Target, a bacterial YwbE family protein: MDGRERKNIKKGTKVAILQKQDERSGHLTHGVVQDVIDEAPFHLKGIECKLKSGQVGRVKLIKL

Starting minibinder: SLPRIWRLRITNEEARRVLEKYPVVLDEGEEVTLDDIQAIARFFVQQLGEPEETPTSTVFTMKDEPGTLHIVLDDNDIATIILRN

Predicted starting complex, target first:
């Protein structure tokens, strides 16, 4: 499942996101999607989402 | 060992307009990996159908306008998206 495609992500999807402050480190934040922020069907850097934790970033991995 | 990296380029205004029509966000000048390029290609497979493949390029035939959309990887670490008529 590719986190660059909006169709693969909805509220409740388990993901790993890259937050802006982590762009240099590449550290991923794991969580559950609360909101899908991007409206575009495809974003090269990953679809931007807000997690239930409140953290925001671009999806790099979709978990089962 | 790190994956090979290209810089993304969109070389003509017609390609930019096509990309807006197939609403994708591609950040020109950004570093891209083979996985990124394959994801772009998979998205265009959904929109345009199966491409023609060469050792350095992936070529999509446009549906609703003339031309072909090319994704070209070169030896200067540039990945180019271009529309040719």
């Amino acid at each position: 499942m590719d986190g660059r495609e909006r169709k693969n992500i909805k509220k409740g999807t388990k993901v790993a996101i890259l937050q802006k402050q982590d762009e240099r480190s590449g550290h991923l934040t794991h969580g559950v999607v609360q909101d899908v922020i991007d409206e575009a069907p495809f974003h090269l850097k990953g679809i931007e989402c807000k997690l239930k934790s409140g953290q925001v970033g671009r999806v790099k991995l979709i978990k089962l | 060992s790190l994956p090979r990296i290209w810089r993304l380029r969109i070389t003509n205004e017609e390609a930019r307009r096509v990309l807006e029509k197939y609403p994708v966000v591609l950040d020109e000048g950004e570093e891209v990996t083979l996985d990124d390029i394959q994801a772009i290609a998979r998205f265009f497979v959904q929109q345009l159908g199966e491409p023609e493949e060469t050792p350095t390029s992936t070529v999509f035939t446009m549906k609703d306008e003339p031309g072909t959309l090319h994704i070209v990887l070169d030896d200067n670490d540039i990945a180019t998206i271009i529309l040719r008529n």

The structures and binding effects below were predicted by a model, so they are plausible estimates rather than measurements.

## Variant 1: Val25Phe + Asp36Met

Binder Val25, in a loop, made backbone hydrogen bonds with target Phe42 and Leu44 and lay against target His43. Binder Asp36, in helix 2, formed a salt bridge with target Arg4 and touched target Leu44. The variant ranked worse than the starting design, which remained the current lead. It could not be placed reliably on the target. Removing the charge opposite Arg4 was a plausible cost, but neither substitution was tested alone.

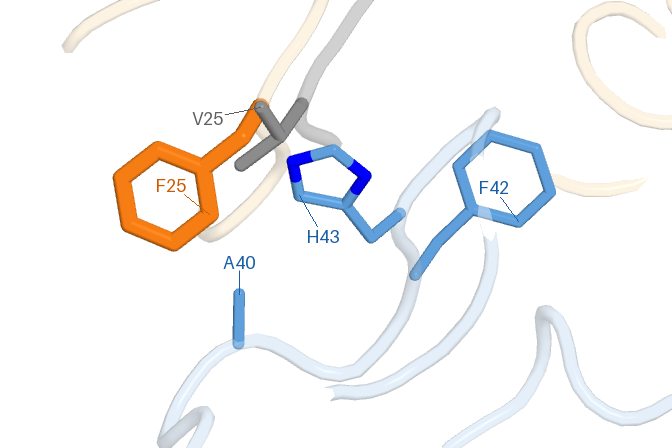
Val25Phe near target Ala40, Phe42 and His43, with the old side chain gray, the new one orange and target residues blue. Throughout, dashed lines are the polar contacts of just the one model drawn; only those that persist from model to model count as bonds in the text.

## Variant 2: Asp35Asn

Binder Asp35, in helix 2, only grazed target Arg4. Replacing it with a neutral amide was predicted to impair binding. No dependable binding geometry emerged, but the acid may have attracted Arg4 even without close contact.

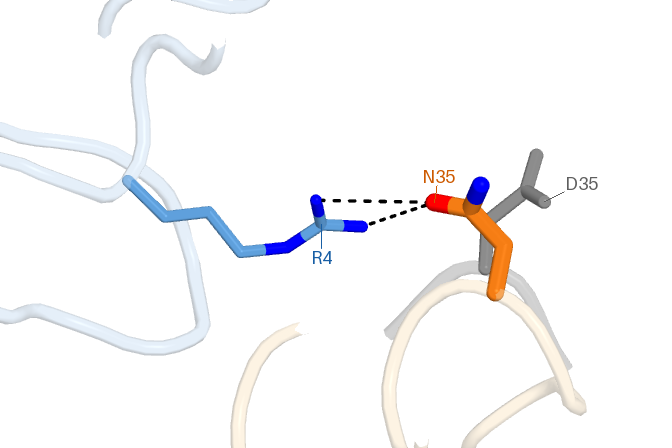
Asp35Asn beside target Arg4.

## Variant 3: Val25Met + Asp27Tyr

In the binder loop, Val25 paired with the target backbone, while Asp27 brushed target His43, Leu44 and Lys45. Predicted binding was reduced. The modelled complex was too uncertain to show whether either larger side chain, or the lost charge, was responsible.

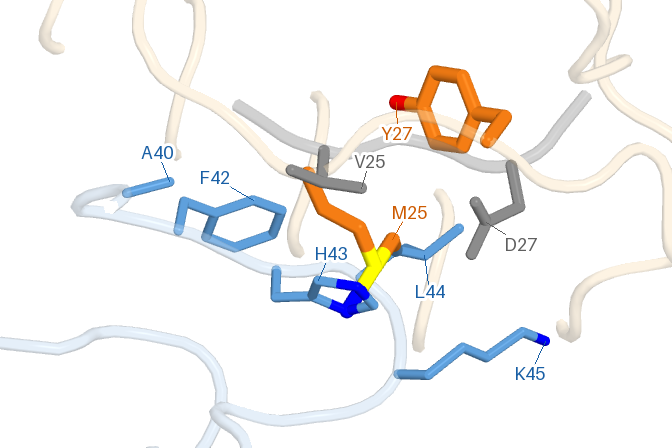
Val25Met + Asp27Tyr with target Ala40, Phe42, His43, Leu44 and Lys45.

## Variant 4: Ile40Phe + Arg42His

On binder helix 2, Ile40 rested against target Phe42 and Leu44, and Arg42 formed a salt bridge with target Asp2. This pair ranked worse than the current lead, and its placement was unresolved. Crowding by the aromatic ring and loss of the charge pair were both possible causes.

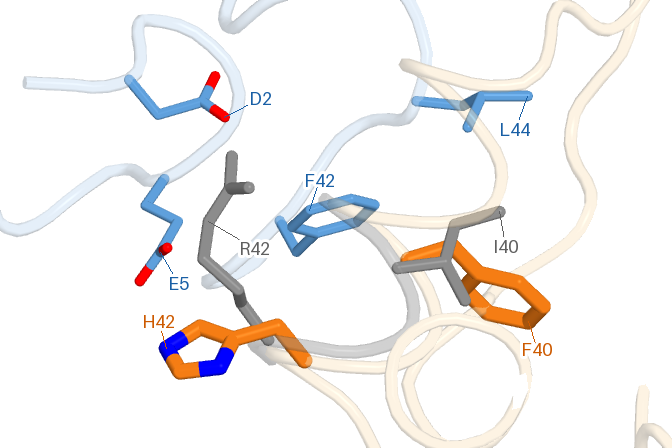
Ile40Phe + Arg42His with target Asp2, Glu5, Phe42 and Leu44.

## Variant 5: Gln46Glu

Binder Gln46, in helix 2, hydrogen-bonded to target Glu5 and Lys7. Predicted affinity decreased with glutamate there. The new contacts could not be assigned with confidence. An acid cannot donate a hydrogen bond to Glu5 as an amide can, which may have mattered in this particular background.

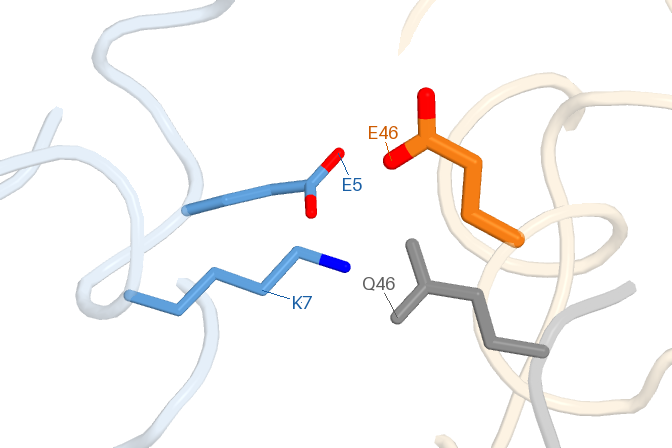
Gln46Glu near target Glu5 and Lys7.

## Variant 6: Pro23Gly

Pro23, in the binder loop, sat against target Pro41. Glycine was predicted to improve binding greatly, and this variant became the current lead. Gly23 made a new backbone hydrogen bond with target Phe42, and binder Phe43 gained contact with target Glu5. Proline has no backbone NH and restricts the chain's shape, whereas glycine has an NH and bends readily. The substitution probably let the loop extend the backbone pairing already made by binder Val25.

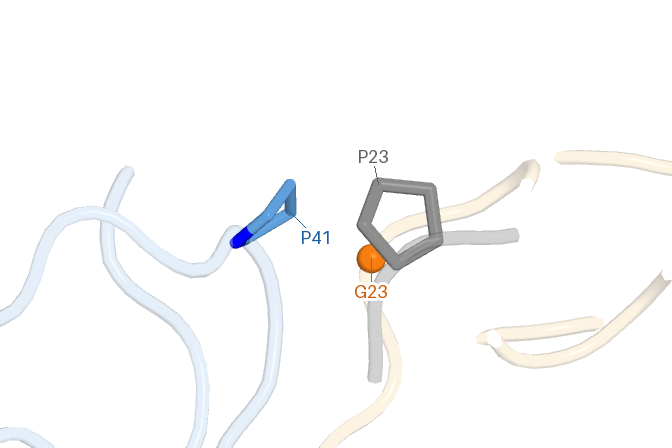
Pro23Gly beside target Pro41.

## Variant 7: Arg42Lys + Phe43Val

Binder Arg42 paired with target Asp2 while lying near the positive target Arg4. Its helix neighbour Phe43 covered target Glu5, Pro41 and Phe42. The variant ranked far worse than the current lead. Lys42 paired with target Glu5 instead, close to the like charge of target Lys7, and Val43 reached only target Phe42. Binder Ala39 lost contact with target Arg4, and binder Gln46 lost its hydrogen bond to Glu5. Both reduced packing and rearranged charges may have contributed.

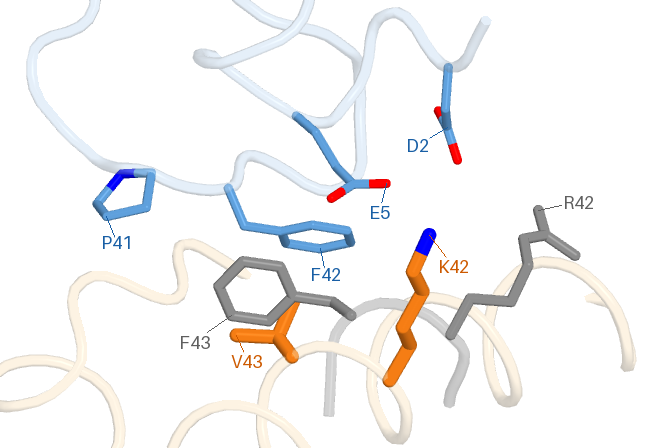
Arg42Lys + Phe43Val with target Asp2, Glu5, Pro41 and Phe42.

## Variant 8: Thr11Ala + Leu73Arg

Neither binder Thr11, in a loop, nor Leu73, in strand 5, touched the target consistently. Predicted binding was improved, and both substitutions joined Pro23Gly in the current lead. The new residues made no steady contact either, although binder Glu30 moved from target Lys45 to Leu44. The contacts did not explain the gain or show which substitution produced it.

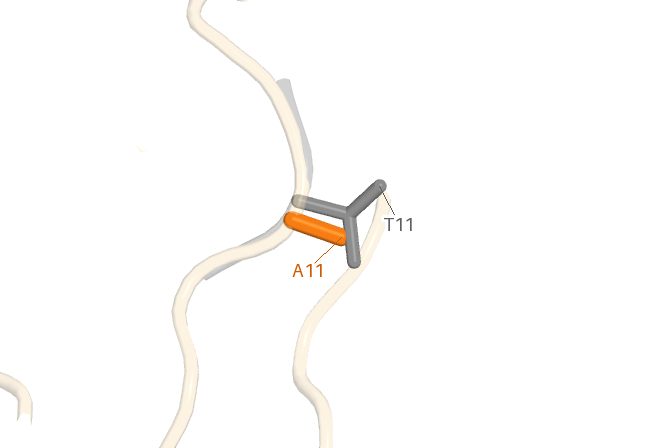
Thr11Ala, with no target residue near enough to draw.

## Variant 9: Glu30Arg + Phe43Asn

Binder Glu30, in strand 2, leaned on target Leu44, and binder Phe43 on target Glu5, Pro41 and Phe42. Predicted affinity decreased sharply. The binder shifted, and neither new residue held a steady contact. Binder Ala39 came away from target Arg4, and binder Gln46 no longer hydrogen-bonded to target Glu5. Losing the ring, reversing a charge near target Lys45, or both could have unsettled the interface.

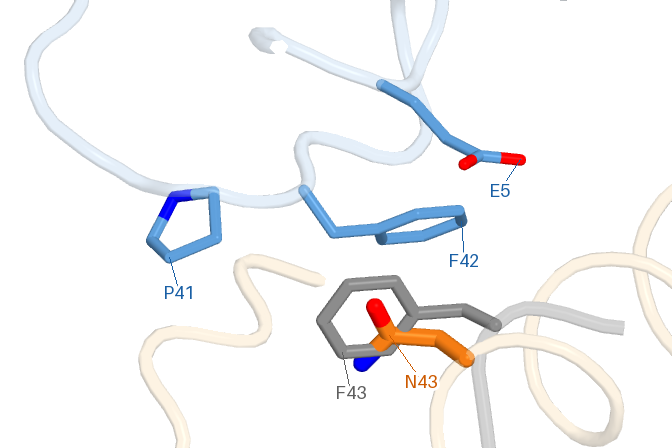
Phe43Asn with target Glu5, Pro41 and Phe42.

## Variant 10: Val45Ala + Gln46Glu

In binder helix 2, Val45 had no lasting target contact, and Gln46 hydrogen-bonded to target Glu5. Predicted binding was essentially unchanged, and the current lead was kept. Glu46 lost that bond and put a negative charge near Glu5. Unlike in variant 5, this was tolerated, perhaps because the loop now held the binder more securely, although compensation by Val45Ala was not excluded.

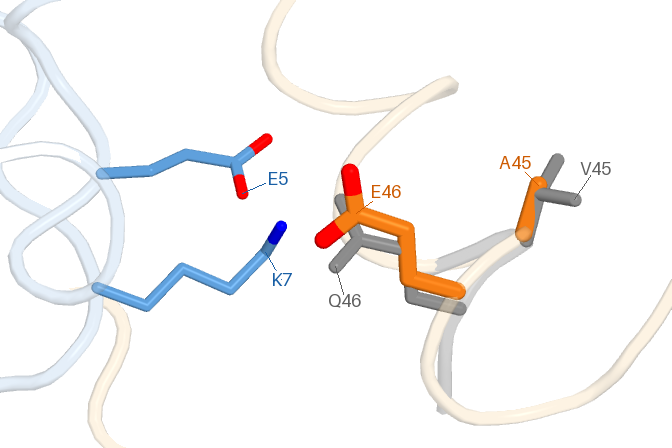
Val45Ala + Gln46Glu with target Glu5 and Lys7.

## Variant 11: Phe43Asn

Binder Phe43, whose ring spanned target Glu5, Pro41 and Phe42, was replaced on its own. The substitution was predicted to impair binding severely. Asn43 retained contact only with target Phe42. A small polar side chain apparently could not supply the ring's broad packing surface, a loss that could also account for much of the decline in variants 7 and 9.

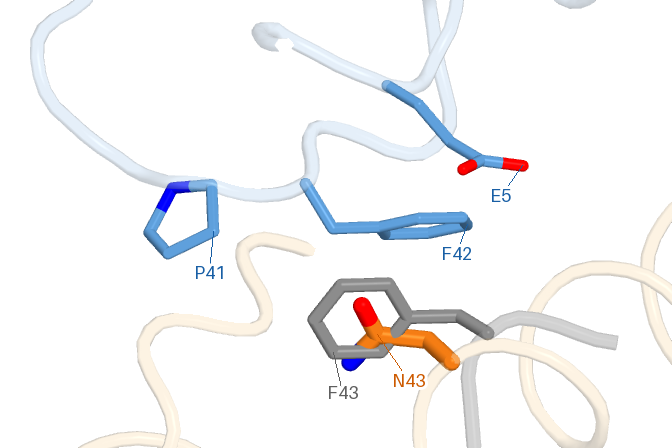
Phe43Asn beside target Glu5, Pro41 and Phe42.

## Variant 12: Ala39Lys + Gln46Asn

Binder Ala39, in helix 2, nestled against target Arg4 and Phe42, while binder Gln46 bonded to target Glu5. Predicted binding was greatly reduced. Lys39 kept alanine's partners and formed a salt bridge with target Asp2, but brought its charge close to Arg4, and binder Arg42 lost its own bridge to Asp2. The shorter Asn46 scarcely reached target Glu5 and Lys7. Lysine may have displaced an existing charge pair while adding repulsion, though its effect was not isolated.

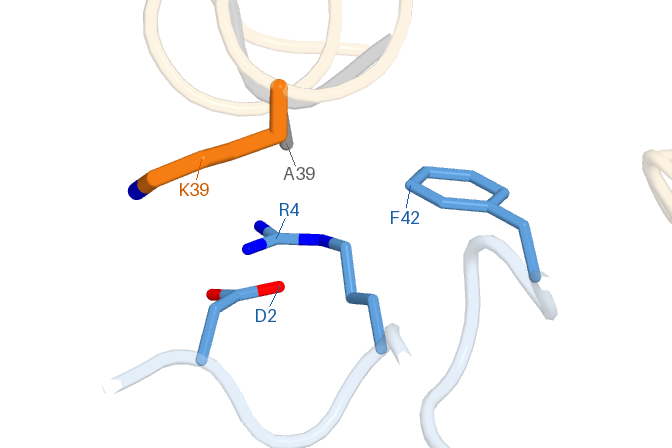
Ala39Lys with target Asp2, Arg4 and Phe42.

## Variant 13: Leu26Val + Asp77Asn

Leu26, in the binder loop, touched target Leu44, whereas binder Asp77, in strand 6, had no regular target partner. The variant ranked about level with the current lead and was not adopted. Val26 still met Leu44 and Asn77 stayed out of the interface, suggesting that a smaller hydrophobic residue sufficed at position 26.

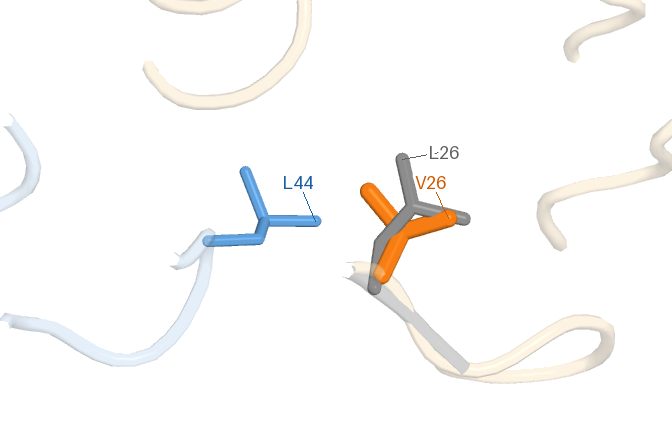
Leu26Val beside target Leu44.

## Variant 14: Glu30Trp + Gln46Glu

Binder Glu30 contacted target Leu44, and binder Gln46 hydrogen-bonded to target Glu5. Predicted affinity hardly changed, so the current lead stood. Trp30 spread across target His43, Leu44 and Lys45. Glu46 formed a salt bridge with target Lys7 but also sat near the acidic Glu5, effects that may have cancelled. The wider contact made by tryptophan brought no evident benefit in this pairing.

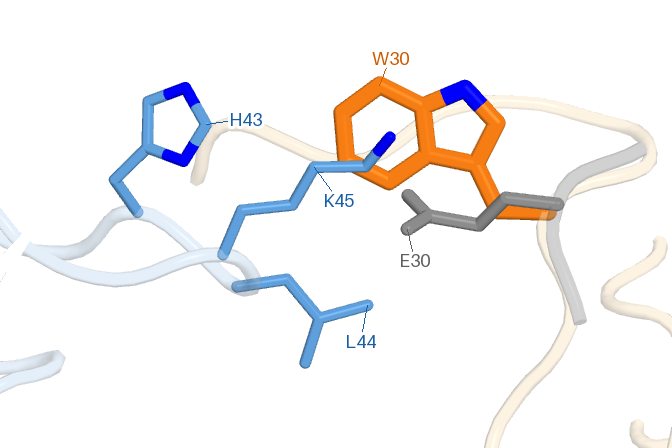
Glu30Trp with target His43, Leu44 and Lys45.

## Variant 15: Val25Gln

Binder Val25 bonded through its backbone to target Phe42 and Leu44 and rested on target His43. Glutamine left predicted binding about the same and was not carried forward. It preserved all of these contacts and also reached target Ala40. The position probably contributed mainly through its backbone, leaving some freedom in the side chain.

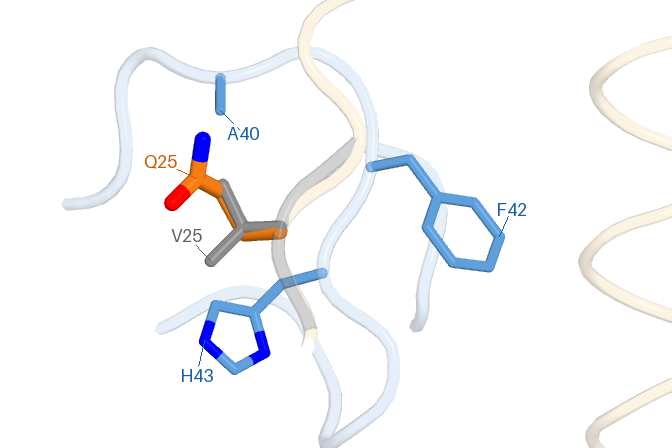
Val25Gln near target Ala40, Phe42 and His43.

## Variant 16: Leu2Arg + Leu26Val

Leu2, in the binder's N-terminal loop, made no consistent target contact, while binder Leu26 lay against target Leu44. The pair ranked much like the current lead, which was retained. Arg2 found no steady partner and Val26 kept the Leu44 contact, again suggesting that either aliphatic side chain could serve there.

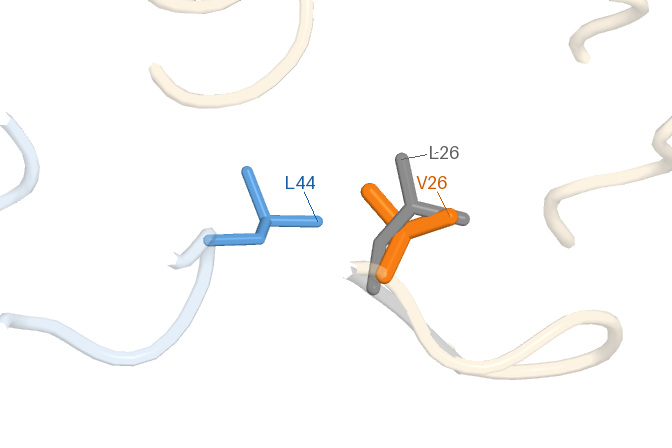
Leu26Val next to target Leu44.

## Variant 17: Leu8Ile + Val24Thr

Binder Leu8, in strand 1, lightly touched target Leu44, and binder Val24, in the loop, met target Phe42. No appreciable change in binding was predicted, and neither substitution was kept. Ile8 had no stable contact, Thr24 still met Phe42, and binder Glu30 regained contact with target Lys45. Threonine has a branched shape like valine's, which likely preserved the fit.

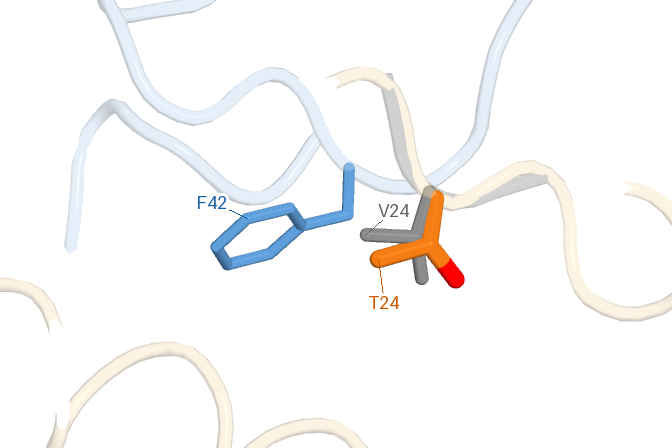
Val24Thr beside target Phe42.

## The final design

The best design overall was variant 8, carrying Thr11Ala + Pro23Gly + Leu73Arg. It ranked far better than the starting design, and its interface was predicted with confidence.

Final sequence: SLPRIWRLRIANEEARRVLEKYGVVLDEGEEVTLDDIQAIARFFVQQLGEPEETPTSTVFTMKDEPGTLHIVRDDNDIATIILRN

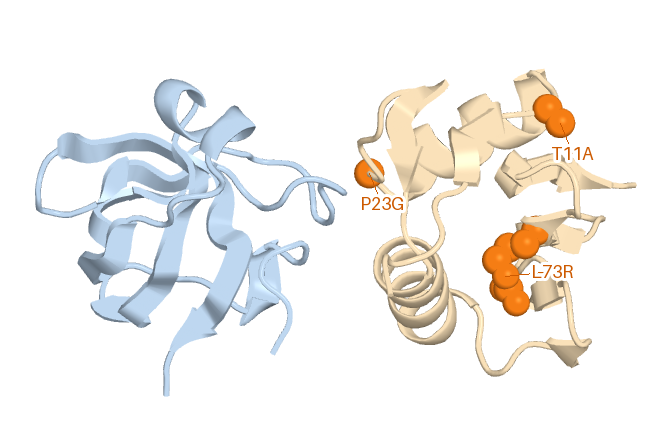
The final complex, with the target pale blue, the binder pale orange and side chains that differ from the start as orange spheres.

## What the predictions favored

The predictions favored a binder that held the target's Pro41 to Leu44 loop through both backbone pairing and hydrophobic packing. Binder positions 23 and 25 supplied the backbone hydrogen bonds, with glycine strongly preferred to proline at 23. Nearby side chains had more latitude: valine or threonine at 24, valine or glutamine at 25, and leucine or valine at 26.

On binder helix 2, the clearest preference was for a large aromatic residue, phenylalanine, at 43, against target Glu5, Pro41 and Phe42. A small Ala39 and an aliphatic Ile40 completed the packing around target Phe42. Larger residues at these two positions ranked worse, though only paired substitutions were tested.

Around this core, the favored design matched the target's charges, with binder Asp35 and Asp36 facing target Arg4 and binder Arg42 facing target Asp2. Of these, only Asp35 was tested alone. Glutamine was the safer choice at binder position 46, since glutamate was at best neutral. The predictions argued against proline at 23, a smaller side chain at 43, neutralizing the acids opposite target Arg4 and, less certainly, a long positive side chain at 39.